Mutating a nanobody against a nuclear transport factor 2 family protein

Our target is a nuclear transport factor 2 family protein from Nitrobacteraceae: MTENIRALFDRWERVWHEGRFDLIPDCVGSHYIRHDERGDRTVTRDEYAAELHTVHQDRPGIRVVVYDHSFSTDRAWFRFAFVWPDPTTGEKRSRAGMQSYRIEGGKLAETWITMLNLGTAWADEPQISWTRRKT

We start from this nanobody, numbered sequentially along its chain: QVQLQESGGGLVQAGGSLRLSCAASGNIRSISSMGWYRQAPGKEREFVAGIGRVSTWYADSVKGRFTISRDNAKNTVYLQMNSLKPEDTAVYYCAADDFYGAPDYWGQGTQVTVSS

Backbone model:
Amino acid sequence: MTENIRALFDRWERVWHEGRFDLIPDCVGSHYIRHDERGDRTVTRDEYAAELHTVHQDRPGIRVVVYDHSFSTDRAWFRFAFVWPDPTTGEKRSRAGMQSYRIEGGKLAETWITMLNLGTAWADEPQISWTRRKT
Amino acid sequence: QVQLQESGGGLVQAGGSLRLSCAASGNIRSISSMGWYRQAPGKEREFVAGIGRVSTWYADSVKGRFTISRDNAKNTVYLQMNSLKPEDTAVYYCAADDFYGAPDYWGQGTQVTVSS
Repeated sequence: MTENIRALFDRWERVWHEGRFDLIPDCVGSHYIRHDERGDRTVTRDEYAAELHTVHQDRPGIRVVVYDHSFSTDRAWFRFAFVWPDPTTGEKRSRAGMQSYRIEGGKLAETWITMLNLGTAWADEPQISWTRRKT
Repeated sequence: QVQLQESGGGLVQAGGSLRLSCAASGNIRSISSMGWYRQAPGKEREFVAGIGRVSTWYADSVKGRFTISRDNAKNTVYLQMNSLKPEDTAVYYCAADDFYGAPDYWGQGTQVTVSS
């Protein structure tokens, strides 16, 4: 159970950080429910893949830096930050936040994300990877 | 810095249509999405519609009646409001976010009044 969720987020990290978009069908369910400050929406896997492609096109070098996580039967919780170079100026930008996921059939089915203001960062040391704490 | 300027508000009879515009200027390449919010007197501001690079999304209360669109050449976002109802009466605000989260930039707002 926890091992299956860990493998899922190891793959999801490779999508984000290594550009392995070919792995998206093994990470995201056929439909993916998303909740944030702009309301709720359901996207198909293909729609979300297209959105993720544009994120990386617009912000080459974007990272999702994880500071802590918790896994349970079908849930994952992350404290994290987005870090990216401003596409116009190259200035380092960041936004700290938290995200949780519901897992169904070994894939992302639903997520809740909340972000602090632009320019925020967590003060503590990040994890080695999304699923591995620094010991 | 990003500046947002709304236009197109006004008075319209129930069942009518209006089109709002929002022109963006400044560091517009930093914006990931834009959208519309509204605030009726005595109410909290609520999300109406959003538009990103490849997607649009809507509050349930406006789905099927409102359409958000973008003209990238003009850096302008539009909200086409059809089948207007008195409960759509509000100040409509354009908003933009740098990347994810609550909007980072807001316009001054434009009044929409729907009379019965």

Every structure and binding outcome we discuss is computed rather than measured.

Our first variant, S33->G/D104->P/Y105->P, is predicted to bind the target far worse. In the starting binder, S33 hydrogen-bonds to target R38, D104 forms a salt bridge with target R95, and Y105 grazes target L118. The new residues cannot supply those polar side chains, and consecutive prolines may distort the binder's CDR3 loop. No reliable complex emerges to confirm this, and the start remains our working design.

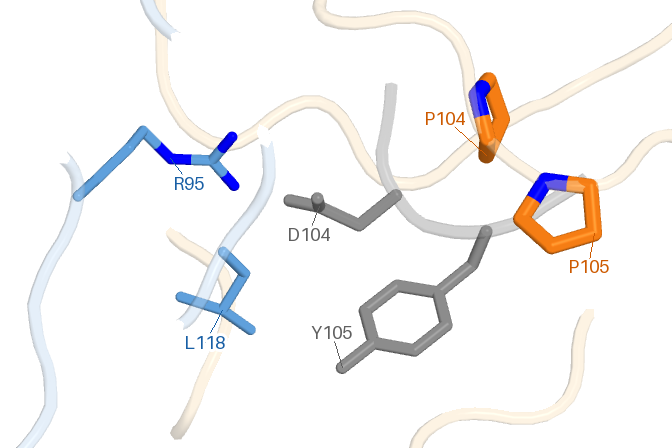
D104->P/Y105->P is laid onto the earlier pose near target R95 and L118, with old side chains gray, new ones orange and target residues blue. Throughout, dashed lines are the polar contacts of just the one model drawn; the description keeps to bonds found in a majority of the models.

When R53->Q/G101->R/A102->N is introduced, the predicted complex is far weaker. Binder R53 normally pairs with target D58, G101 sits lightly against target E37, R38 and M115, and A102 rests on target E37. Glutamine removes a matched charge, while arginine may crowd or repel target R38. Both are inferences, since the variant cannot be placed with confidence.

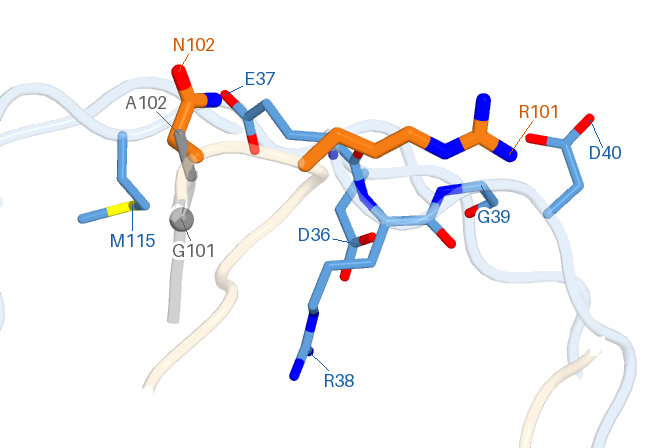
G101->R/A102->N is overlaid on the earlier pose beside target E37, R38 and M115.

The S32->H/F99->W/A102->P variant is a keeper, expected to bind better. Binder W99 keeps phenylalanine's contacts with target V55, I62, F82 and W84, though not R59, and its larger ring may fill this hydrophobic patch more fully. Binder position 102 moves from target E37 to M115 and L116, while H32 makes only glancing contact. Nearby, binder Y100 gains a hydrogen bond to target D36 and loses its backbone bond to target R95. We cannot credit any one mutation, and all three enter the working design.

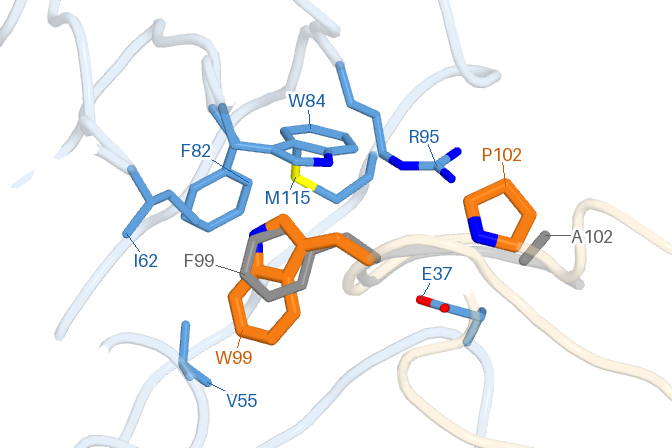
F99->W/A102->P is shown with target E37, V55, I62, F82, W84 and M115.

Next comes S33->N/Y100->W/G101->W, which binds worse in the prediction. Binder position 33 loses its hydrogen bond to target R38, and position 100 loses those to target R34 and D36. The binder's W100 now lies against target I62 and W84, which its W99 gives up, so the two rings seem to compete for one patch. New packing by binder W101 on target D36, E37 and R38 apparently does not compensate.

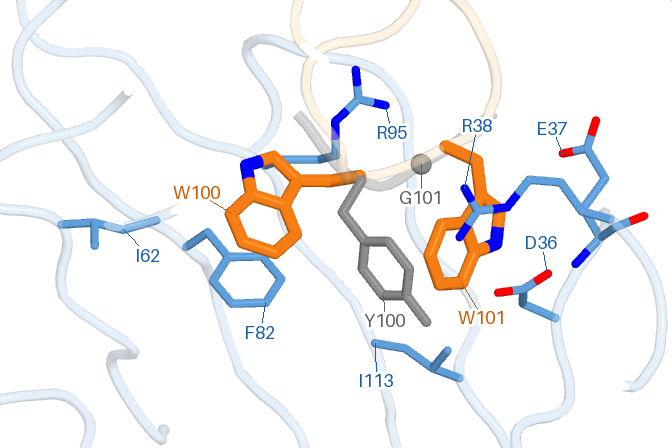
Y100->W/G101->W is shown with target D36, E37, R38, I62 and F82.

When we introduce H32->N/W57->Y/Y100->F, the modelled complex is much weaker. Without a hydroxyl, binder F100 cannot hydrogen-bond to target R34 and D36, and the smaller Y57 keeps target R38 but loses R41. Binder N32 finds target R59 and P87, yet the whole nanobody shifts, and its N27 and R29 lose their hydrogen bonds. The hydroxyl may help set the orientation, although this step does not isolate it.

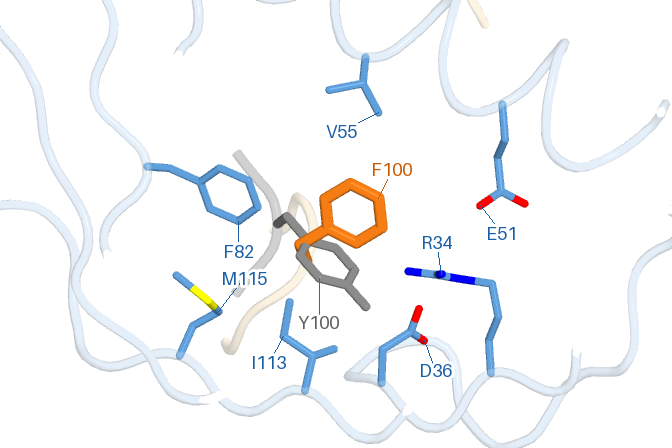
Y100->F is shown with target R34, D36, V55 and F82.

The S55->A/Y100->H/D104->Q variant is one to drop, with far worse predicted binding. It has no dependable placement, so we reason from the working design. Alanine cannot make binder S55's hydrogen bond to target E51, and glutamine cannot make D104's salt bridge to target R95. Histidine is probably too short to reach target R34 and D36 as tyrosine does.

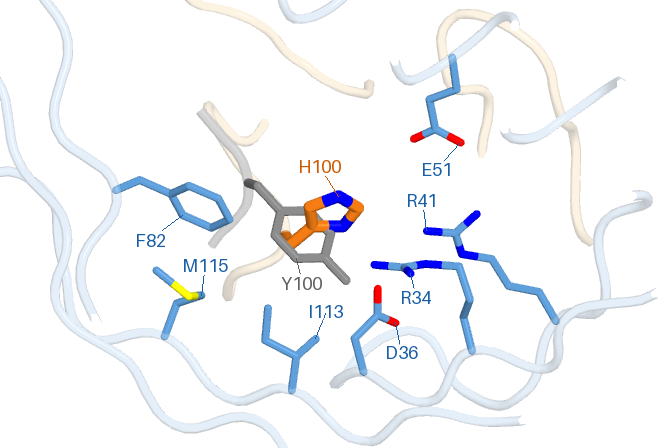
Y100->H is shown with target R34, D36, F82 and I113.

The S33->D/D98->E/P102->V variant is computed to bind the target better. Binder D33 turns a hydrogen bond with target R38 into a salt bridge, a plausible source of the gain, though it is never tested alone. Binder E98 keeps the salt bridge to target R93 and the backbone bond to target R59, despite lying near the target's negative D86. Binder V102 trades target M115 and L116 for E37. All three mutations join the working design.

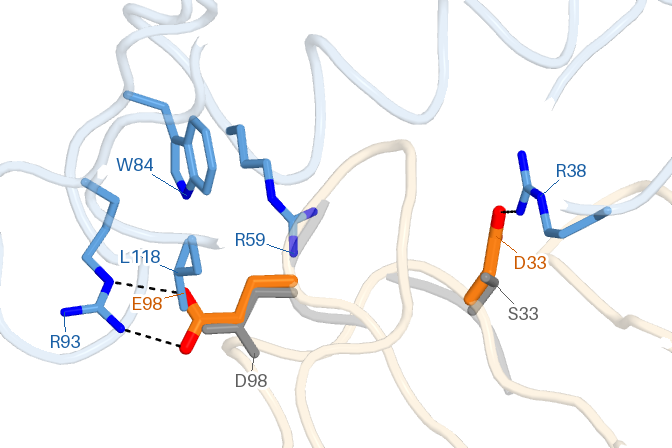
S33->D/D98->E is shown with target R38, R59, R93 and L118.

With H32->Y/E98->D/Y100->H introduced, the predicted complex is far weaker. Binder H100 still touches target F82 but has none of tyrosine's hydrogen bonds. The shorter binder D98 switches its salt bridge from target R93 to R95, and neighboring W99 loses its hold on target W84 and R95. Binder Y32 adds a hydrogen bond to target T54, but the disturbance in CDR3 seems to outweigh it.

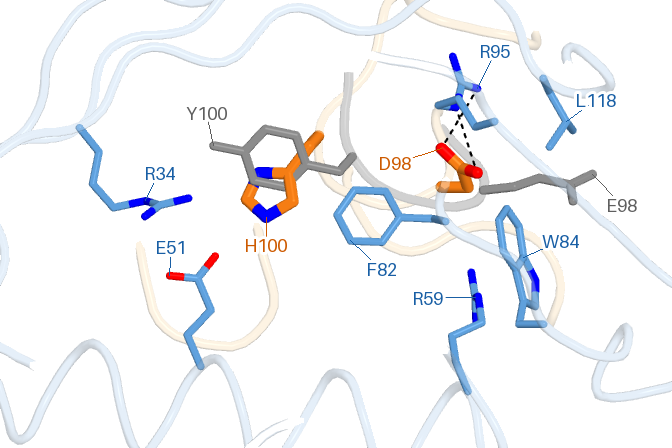
E98->D/Y100->H is shown with target R34, F82, W84 and R95.

The N27->K/R29->K/Y105->F variant gets dropped, as it is expected to bind worse. Binder K27 gains a salt bridge to target D86 at the cost of hydrogen bonds to target D86 and T88. Binder K29 loses arginine's bond to the backbone of target P87, and F105 makes no lasting contact. Along this target loop, well-placed hydrogen bonds may matter more than an extra charge pair.

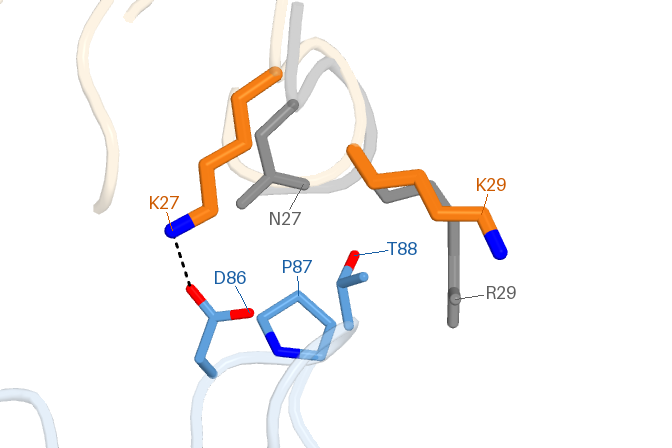
N27->K/R29->K is shown with target D86, P87 and T88.

Now take E98->W/W99->V/Y105->K, which is modelled to bind far worse. Binder W98 contacts target E37 but cannot form the salt bridge to target R93. The small V99 retains target F82 and W84 while losing V55 and I62, and K105 finds no steady partner. The nanobody moves, breaking the hydrogen bonds from its N27 and R29. A tryptophan next door apparently cannot replace one at 99.

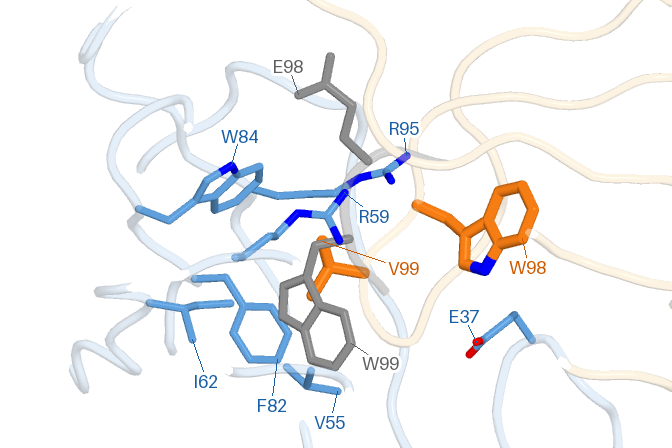
E98->W/W99->V is shown with target E37, V55, I62, F82 and W84.

When S55->G/Y100->D/G101->L goes in, the computed complex is much weaker, and its geometry is uncertain. Glycine removes the binder hydroxyl that bonds to target E51. Aspartate would put a negative charge near target D36 and remove the ring that meets target F82 and I113. Leucine adds bulk where binder G101 only brushes target M115. Any of these could contribute.

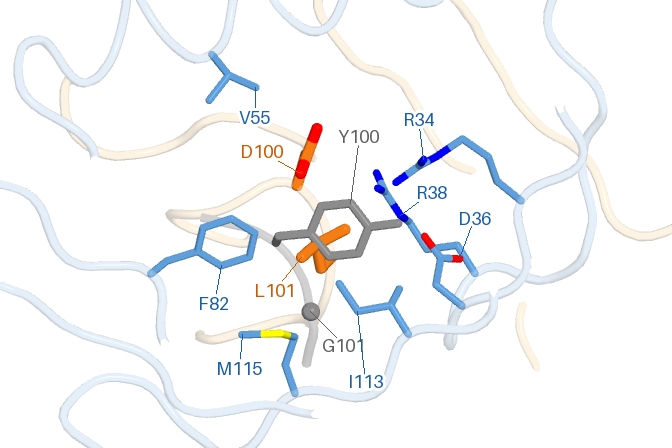
Y100->D/G101->L is shown with target R34, D36, F82, I113 and M115.

The N27->D/S30->G/D104->Q variant is set aside, with far worse binding predicted. Binder D27 loses steady contact, perhaps repelled by target D86, while G30 loses the backbone bond to target R59 and R29 lets go of target P87. Binder Q104 exchanges the salt bridge with target R95 for a hydrogen bond to the backbone of target L118. Both CDR1 and CDR3 thus give up points of attachment.

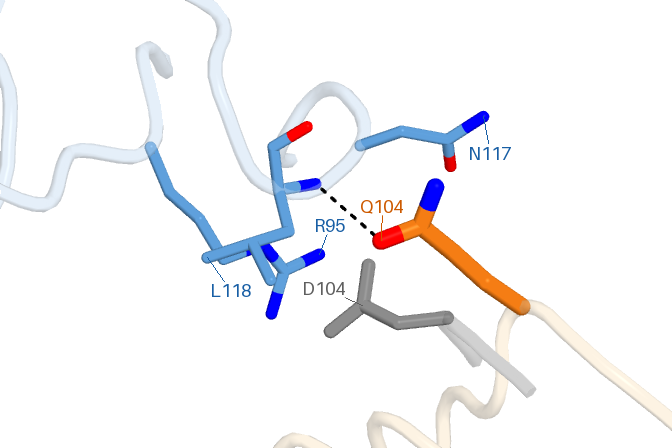
D104->Q is shown with target R95, N117 and L118.

The R53->H/W57->E/E98->D variant is expected to bind far worse. With no trustworthy structure, we have only the old contacts to consult. Histidine, mostly neutral, is unlikely to preserve binder R53's salt bridge to target D58. Glutamate removes the broad ring lying against target R38 and R41. Aspartate at binder position 98 is a less obvious suspect, since earlier working designs carry it.

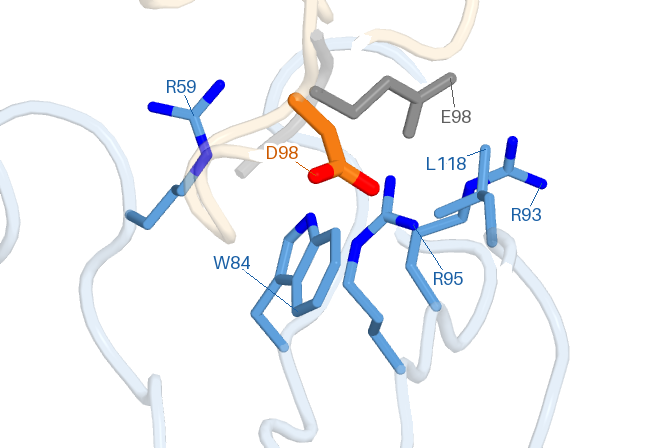
E98->D is laid onto the earlier pose near target R59, R93 and R95.

When S30->G/R53->K/Y100->Q is introduced, the predicted complex is weaker. Here binder G30 keeps the backbone bond to target R59, and K53 keeps the salt bridge to target D58. The clearest change is at binder Q100, which touches target F82, I113 and M115 but loses the hydrogen bonds to target R34, D36 and R95. That makes the missing tyrosine the likeliest explanation.

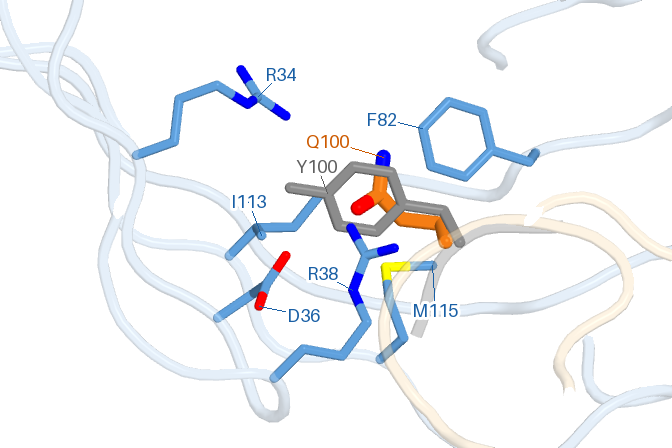
Y100->Q is shown with target R34, D36, F82, I113 and M115.

The S30->G/D33->M/S55->R variant is one to discard, computed to bind far worse. Methionine removes the binder charge that pairs with target R38. Arginine could in principle pair with target E51, but may be too long for the place that binder S55 occupies. No convincing bound arrangement is found, so these explanations stay tentative.

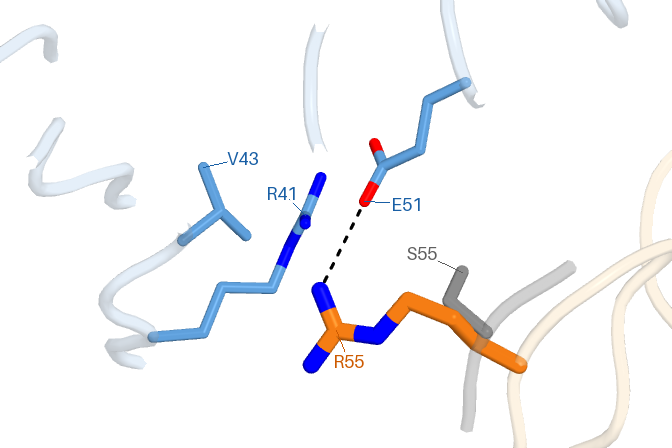
S55->R is shown with target R41, V43 and E51.

Our best design overall therefore comes from the seventh step. It carries S32->H/S33->D/D98->E/F99->W/A102->V, has a confidently modelled interface, and is predicted to bind better than the start.

Here is its sequence: QVQLQESGGGLVQAGGSLRLSCAASGNIRSIHDMGWYRQAPGKEREFVAGIGRVSTWYADSVKGRFTISRDNAKNTVYLQMNSLKPEDTAVYYCAADEWYGVPDYWGQGTQVTVSS

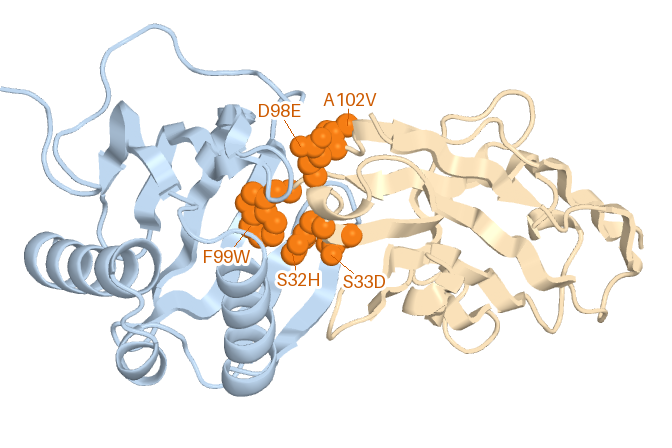
The whole final complex shows the target in pale blue, the binder in pale orange and side chains that differ from the start as orange spheres.

So what does this target want? Our mutations always come in groups, so each preference is an inference. The predictions favor two aromatic residues in the binder's CDR3: tryptophan at 99 against target V55, I62, F82 and W84, and tyrosine at 100, with its ring on target F82 and I113 and its hydroxyl toward target R34 and D36. Every variant that replaces this tyrosine fares worse.

Around that core, the predictions favor acidic binder residues at 33, 98 and 104, facing target R38, R93 and R95 respectively, and a positive residue at 53 facing target D58. They also favor keeping binder N27 and R29 for hydrogen bonds to the target loop from D86 to T88, a small hydroxyl side chain at 55 for target E51, and tryptophan at 57 against target R38 and R41.

They argue against neutralizing those matched charges, shrinking binder position 99, or putting a bulky residue in place of binder G101. In these models, new contacts do not pay when they come with a disrupted aromatic pair or lost CDR1 hydrogen bonds.